# Interface chemistry of a nanobody designed against a halobacterial output domain

The target is a halobacterial output domain-containing protein from Halococcus, possibly a single domain of it, with the sequence: MSTTESLTNRERVENALAALLETDENGNSYRYFRASDLNDIDPEVSGAIAGSHLPTIEEESPLSNGLVVDRYTDTDCGPTLWTVRREQ

The starting binder is a nanobody of 118 residues: QVQLVESGGGLVQPGGSLRLSCAASGFTFSNYLLNWYRQVPGQGLEWVTSIALKGIPFYADSVKGRFTVSRDNPKSTVSLQMNSLKPEDTGVYYCMAHRVPDYGDRHWGQGTQVTVSS

The two are predicted to dock like this:
């Protein structure tokens, strides 16, 4: 066991997604977001870090903690817009 | 009218512990992401930790495993338990609150001094 632990970038992205759902003021149980929005929550998650993990998170959804990430836009141009929700 | 007030700073030996607290008023505390930053002498502000609206915590690598952030929404307080303190943890600690997305309306406390003397 090492004397220092840190979260992997994947784990940081997942935690930021869970926190993003906490900010849903309208009670819709889901949020639209872009990868860069996660940096507002965890300053160590750049848009590039988030963007590199989101496609795999989408493929693996629902995650073990019940999170579901989907791609909202289906265009080949422009920034990807994602949704996150809880499975329930 | 918005106010954040830190407390609990002080002088402590390396390896010691302190618990900081930040009391908030003038805004709906439960709608804000709460943060701790520190100002190390001669350097800019360094992010230390954040805690999301319902308690998901985020830590800088330099404090992970030693610091624990918590919040009490009914009491409008955020706390930082600092264990295994090191001289490099010395600085002025500020709490800060913002909404997500961050539209630039950040609320800052006045800071509390933490000194870890070897």
């Amino acid at each position: 066991m090492s004397t220092t632990e840190s979260l992997t970038n994947r784990e940081r992205v997942e935690n930021a997604l869970a926190a993003l759902l906490e900010t849903d003021e309208n009670g819709n149980s889901y949020r639209y977001f872009r990868a860069s929005d996660l940096n507002d929550i965890d300053p160590e998650v750049s848009g590039a870090i988030a963007g590199s993990h989101l496609p795999t998170i989408e493929e693996e959804s629902p995650l073990s903690n019940g999170l579901v990430v989907d791609r909202y836009t289906d265009t080949d141009c422009g920034p990807t817009l994602w949704t996150v929700r809880r499975e329930q | 009218q918005v106010q954040l007030v830190e407390s609990g700073g002080g002088l402590v030996q390396p390896g010691g512990s302190l618990r900081l607290s930040c009391a908030a008023s003038g805004f709906t505390f439960s709608n804000y992401l709460l943060n701790w930053y520190r100002q190390v002498p001669g350097q800019g502000l360094e992010w230390v930790t954040s805690i999301a609206l319902k308690g998901i915590p985020f830590y800088a690598d330099s404090v992970k495993g030693r610091f624990t952030v918590s919040r009490d929404n009914p009491k409008s307080t955020v706390s930082l338990q600092m264990n295994s303190l090191k001289p490099e943890d010395t600085g002025v600690y500020y709490c800060m609150a913002h909404r997500v997305p961050d539209y630039g309306d950040r609320h800052w406390g006045q800071g509390t001094q933490v000194t870890v003397s070897s």

Both chains are numbered sequentially, without an antibody numbering scheme. All structures and outcomes are computed rather than measured, and real binding may differ.

The site spans two target helices and their adjoining loops. Its nonpolar residues, Ala16, Ala18, Ala19, Leu20 and Ile41, are accompanied by many acidic ones, including Glu22, Glu25, Asp37, Asp40 and Glu44. The starting binder lays CDR2 along the first helix, reaches target Ile41 with all three CDRs, and forms salt bridges from Asp61 to target Arg12 and from Arg99 to target Glu25. Each candidate is made from, and compared with, the best design so far, called the parent.

## 1. L53M, I56T and P101D

Predicted binding deteriorates after L53M, I56T and P101D, and the parent is kept. In its CDR2, Leu53 rests against target Glu22 and Thr23, and Ile56 against Ala18, Ala19 and Glu22. The candidate cannot be placed reliably. Threonine may cover the alanines less well, and Asp101 may be repelled by target Asp40, but the effects cannot be separated.

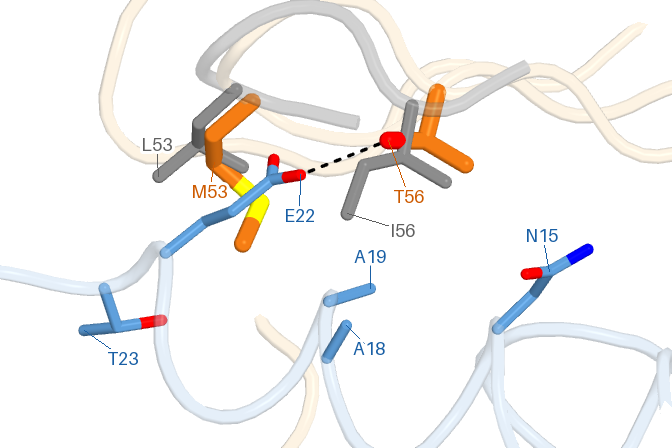
L53M and I56T beside target Asn15, Ala18, Ala19, Glu22 and Thr23, with old side chains gray, new ones orange and target residues blue. The close-ups each come from a single predicted structure, whose polar contacts are dashed; the text follows the consensus of the predictions, so the two can differ.

## 2. L33G and R99K

Grafting L33G and R99K onto the parent loosens its modelled grip, and neither is retained. No dependable binding geometry emerges. Glycine removes the CDR1 side chain that meets target Ile41, plausibly a greater disturbance than lysine, which preserves the charge facing target Glu25.

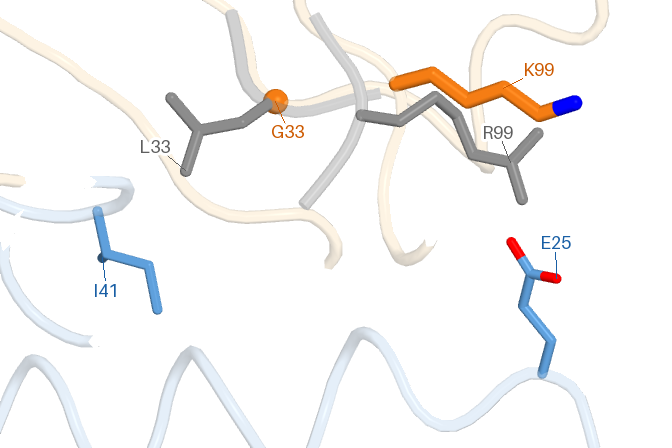
L33G and R99K, laid onto the parent's pose, with target Glu25 and Ile41.

## 3. L33F

In terms of predicted binding, L33F makes the candidate superior, and it becomes the parent. Leucine reaches only target Ile41, whereas phenylalanine also meets Ala19 and Thr23, although binder Val100 loses its own contact with Thr23. The larger ring probably fills the nonpolar space between the helices more completely.

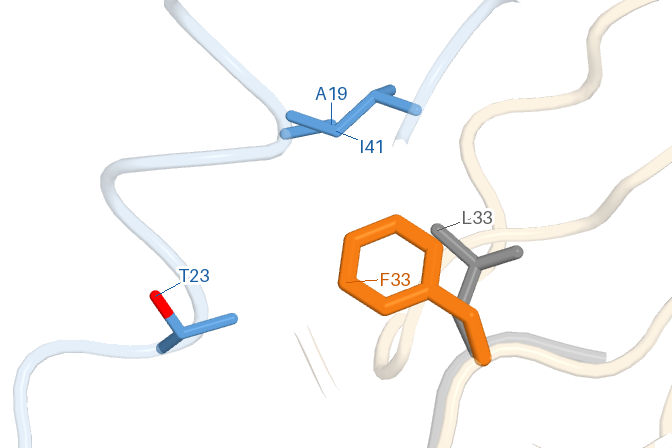
L33F with target Ala19, Thr23 and Ile41.

## 4. Y103K

Y103K, placed in the parent, leaves computed binding about where it was and is not adopted. Neither side chain at this CDR3 position holds a persistent target contact, so the added positive charge apparently finds no partner.

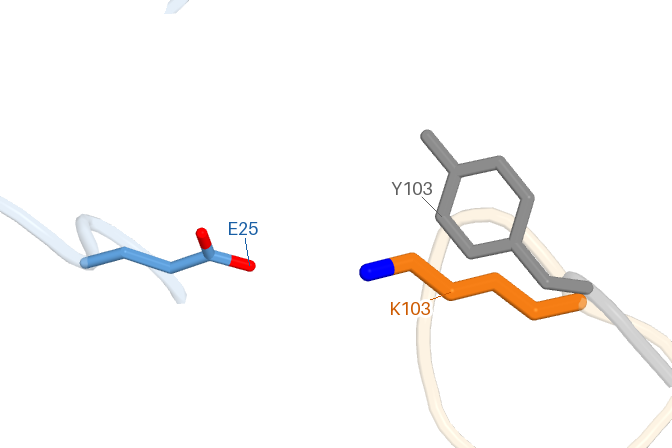
Y103K with target Glu25.

## 5. Y59K

Predicted binding deteriorates sharply after Y59K, so the parent stands. Tyr59 in CDR2 only grazes target Arg12 and Glu44, yet the candidate has no well-defined position on the target. Repulsion between lysine and Arg12 is conceivable, but such slight contacts do not explain so large a loss.

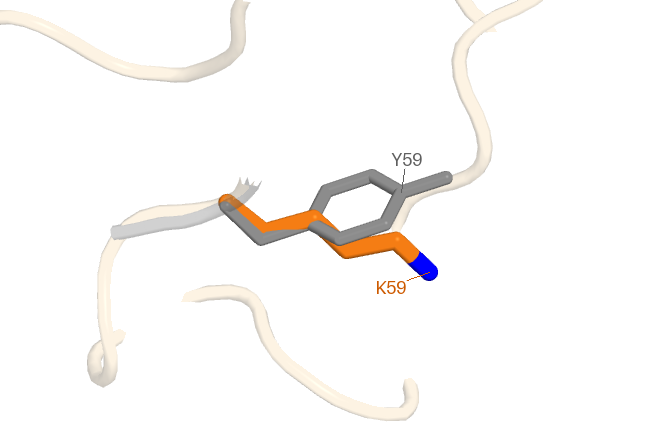
Y59K, laid onto the parent's pose, with no target residue near enough to be drawn.

## 6. F33R and A52T

Introducing F33R and A52T greatly loosens the expected grip, and both are discarded. In the parent, Phe33 and Ala52 converge on target Ala19. The candidate's placement is uncertain, but arginine would bring charge into a nonpolar patch, and branched threonine may crowd the helix.

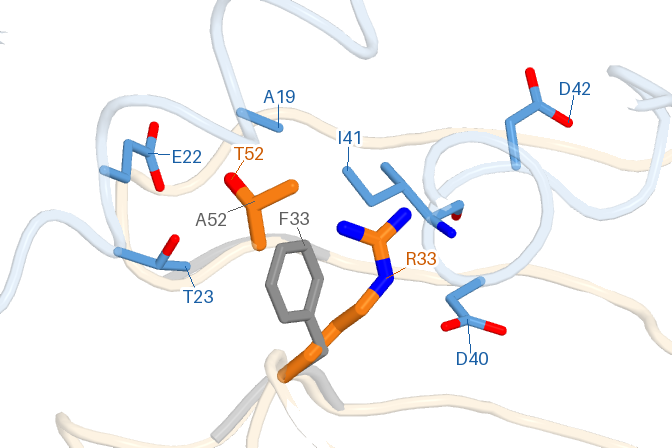
F33R and A52T, laid onto the parent's pose, with target residues including Ala19, Thr23 and Ile41.

## 7. A52L, F58I and R99K

A52L, F58I and R99K are predicted to make the binder far inferior to the parent, which is kept. Binder Phe58 spans target Asn15, Ala16, Ala19, Ile41 and Asp42, a surface that isoleucine is unlikely to cover, while leucine may be too large for position 52. Without a trustworthy model of this complex, both explanations remain tentative.

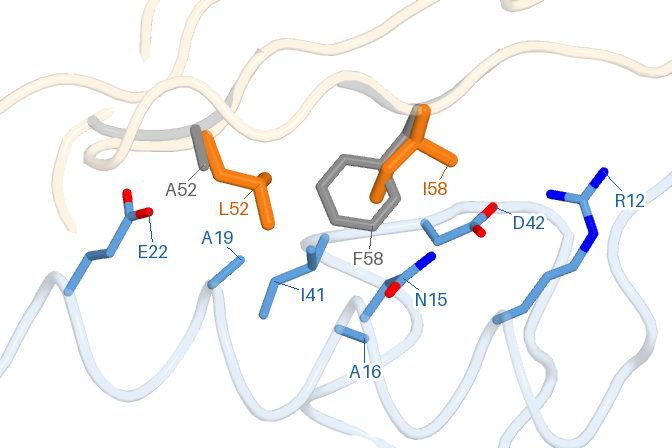
F58I and A52L, laid onto the parent's pose, with target residues including Asn15, Ala16, Ala19 and Ile41.

## 8. R99K, P101L and G104L

R99K, P101L and G104L together shift computed binding favorably, and all are carried forward. Lys99 preserves the salt bridge to target Glu25. Where Pro101 merely brushes target Arg31, Leu101 lies against Asp37 and Asp40 and hydrogen-bonds to the latter through its backbone. Binder Arg106 gains a salt bridge to the same Asp40, Phe33 loses target Thr23, and position 104 remains without a lasting contact.

The contacts point to position 101, where leucine offers greater reach and a less constrained backbone, although no candidate isolates this replacement.

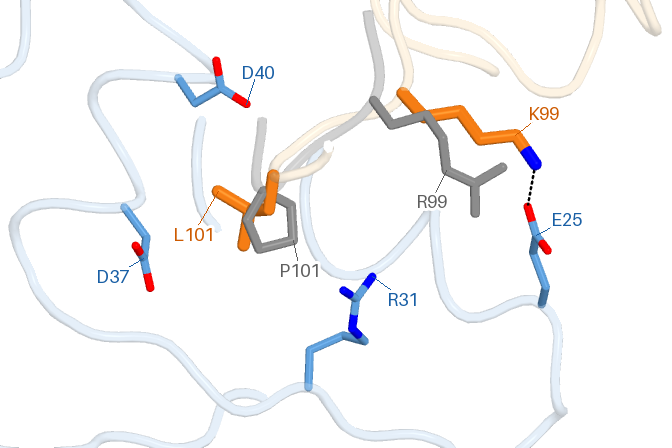
P101L and R99K with target Glu25, Arg31, Asp37 and Asp40.

## 9. A52H, L101F and Y103E

Modelled binding deteriorates severely after A52H, L101F and Y103E, and none is retained. The new contacts cannot be assigned with confidence. Rings may fit poorly where Ala52 meets target Ala19 and Leu101 meets target Asp37, and Glu103 would put negative charge near target Asp40. Each enlargement of Ala52 so far accompanies a large loss, though always alongside other replacements.

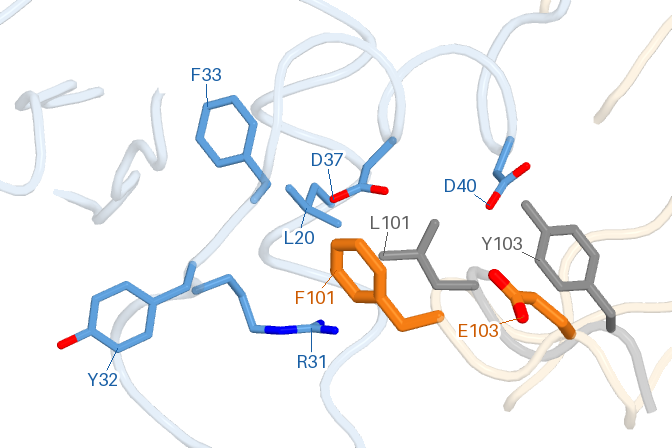
L101F and Y103E with target residues including Leu20, Arg31, Asp37 and Asp40.

## 10. L53P

Grafting L53P onto the parent leaves its predicted grip essentially unchanged, so the parent stays. Proline keeps the contacts with target Glu22 and Thr23 but, lacking an amide hydrogen, gives up the backbone hydrogen bond to Glu22. Binder Gly55 forms one instead, which may compensate.

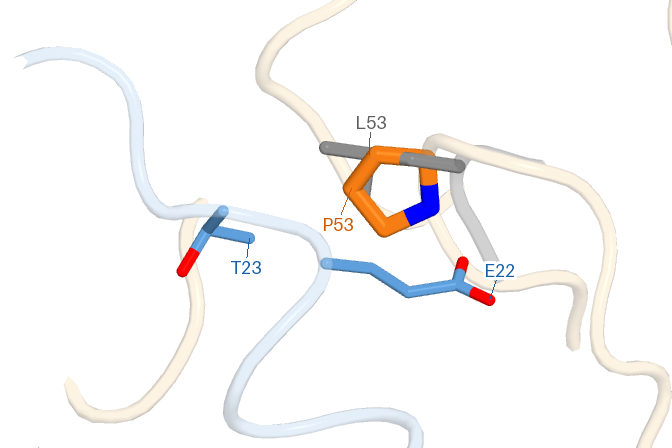
L53P with target Glu22 and Thr23.

## 11. Y103K

In terms of expected binding, Y103K makes the candidate inferior to the present parent and is set aside. Tyr103 now lightly touches target Asp40, whereas lysine has no stable partner, and binder Ala52 loses its contact with target Ala19. The contrast with candidate 4 suggests that tyrosine matters more in the remodelled CDR3.

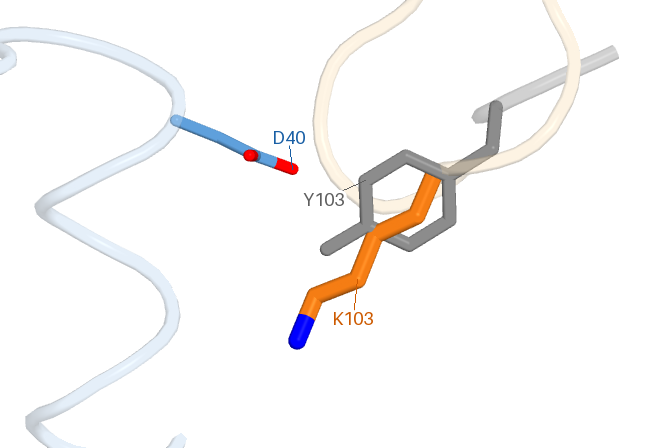
Y103K with target Asp40.

## 12. L53P, Y59H and H98R

L53P, Y59H and H98R shift predicted binding favorably, giving a new parent. Pro53 still meets target Glu22, without the hydrogen bond. His59 lacks the tyrosine's backbone bond to target Arg12 and only skims Glu44, while Arg98, like histidine before it, bonds to the backbone of target Asp40.

Elsewhere, binder Val100 and Leu101 both gain target Leu20. In exchange, Val100 leaves target Ile41, and target Asp40 loses its backbone bond from Leu101 and its salt bridge with Arg106. The new nonpolar contact may outweigh these losses, but no single replacement can be credited.

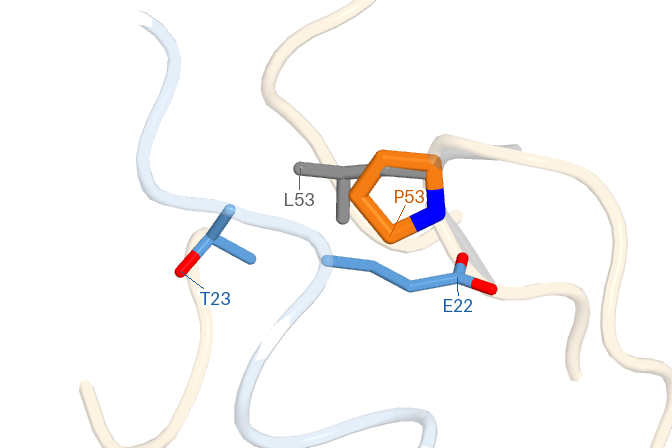
L53P with target Glu22 and Thr23.

## 13. S50N and R98H

Computed binding improves after S50N and R98H, and both pass into the parent. Ser50 has no consistent contact, whereas the longer asparagine hydrogen-bonds to the backbone of target Ile41. The restored His98 gives up the bond to target Asp40, but binder Arg106 regains its salt bridge there. Target Arg12 also gains a bond from the backbone of His59 and is no longer close to the like charge of binder Lys64. Better polar pairing plausibly underlies the gain, with the share of each replacement unresolved.

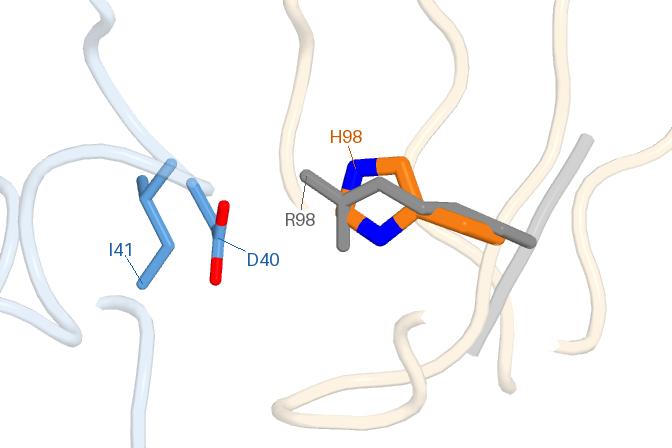
R98H with target Asp40 and Ile41.

## 14. L34M, H59Y and Y103K

Adding L34M, H59Y and Y103K greatly loosens the modelled grip, and the parent is kept. Position 34 has no regular target contact with either residue. Tyr59 loses the backbone bond to target Arg12, which again lies near binder Lys64. Lys103 forms a salt bridge with target Asp40 but sacrifices the tyrosine's packing there and its hydrogen bonds to Asp37 and Asp40. The new charge pair apparently cannot offset the combined losses.

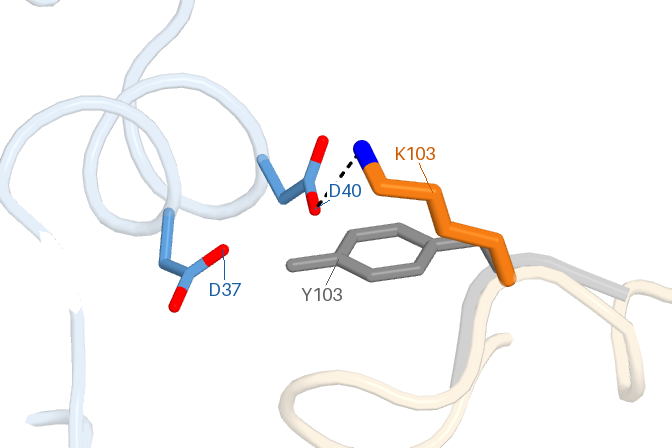
Y103K with target Asp37 and Asp40.

## 15. P53K, H98S and L101H

P53K, H98S and L101H are expected to make the binder far inferior, and all are dropped. The candidate settles into no reliable orientation. In the parent, Pro53 meets target Glu22, His98 is marginal to the interface, and Leu101 lies against target Leu20, Arg31 and Asp37. The more polar histidine may suit Leu20 poorly, though either other replacement could contribute.

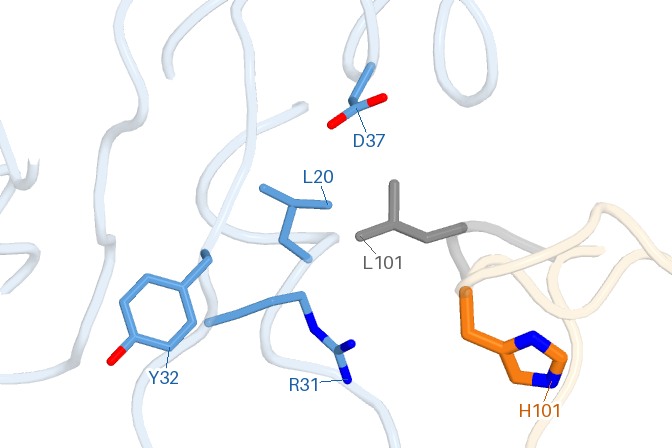
L101H, laid onto the parent's pose, with target Leu20, Arg31, Tyr32 and Asp37.

## 16. P53Q

P53Q shifts predicted binding very unfavorably and is not adopted. Pro53 sits against target Glu22, whereas the contacts of glutamine cannot be established. Since leucine and proline perform alike in candidate 10, this position may prefer a nonpolar side chain that is less flexible than glutamine. That reading also fits the candidates containing methionine or lysine here.

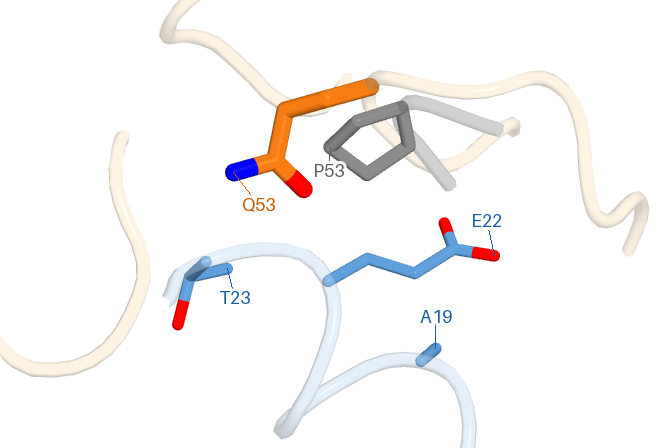
P53Q with target Ala19, Glu22 and Thr23.

## The resulting design and the preferences of the site

The best design is candidate 13, which is predicted to bind far better than the starting nanobody. It carries L33F, S50N, L53P, Y59H, R99K, P101L and G104L: QVQLVESGGGLVQPGGSLRLSCAASGFTFSNYFLNWYRQVPGQGLEWVTNIAPKGIPFHADSVKGRFTVSRDNPKSTVSLQMNSLKPEDTGVYYCMAHKVLDYLDRHWGQGTQVTVSS

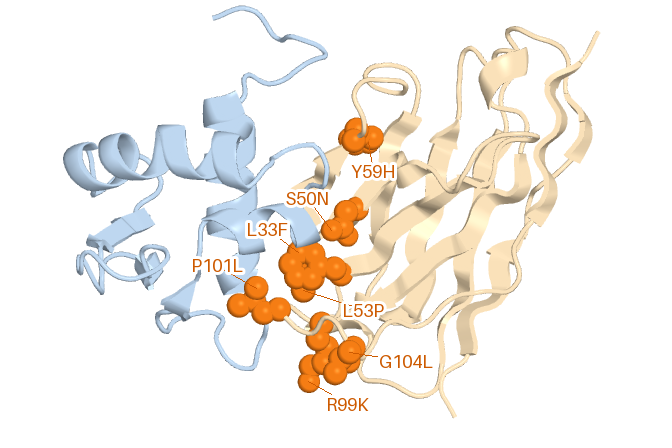
The whole final complex, with the target pale blue, the binder pale orange and side chains that differ from the start as orange spheres.

The predictions favor a binder that covers the nonpolar surface of both helices. Aromatic rings at binder positions 33 and 58 bridge target Ala19 and Ile41, and L33F is the only gain traced to a single replacement. A small residue at 52, proline or leucine at 53 and isoleucine at 56 line the first helix. Aliphatic Val100 and Leu101 cover target Leu20, and framework Trp47 rests on target Pro43 and Glu44.

Around this core, the favored polar groups have specific partners. The CDR2 backbone bonds to target Glu22 and Arg12, Asn50 to the backbone of target Ile41, and Tyr103 to target Asp37 and Asp40. Binder Asp61, Lys99 and Arg106 pair with target Arg12, Glu25 and Asp40, respectively.

Single replacements argue against lysine at binder position 59, glutamine at 53 and, once CDR3 is remodelled, lysine at 103, so positive charge is not favored merely because the site is acidic. Combined replacements argue, less decisively, against glycine or arginine at 33, larger residues at 52, loss of the ring at 58, and acidic or aromatic side chains at 101.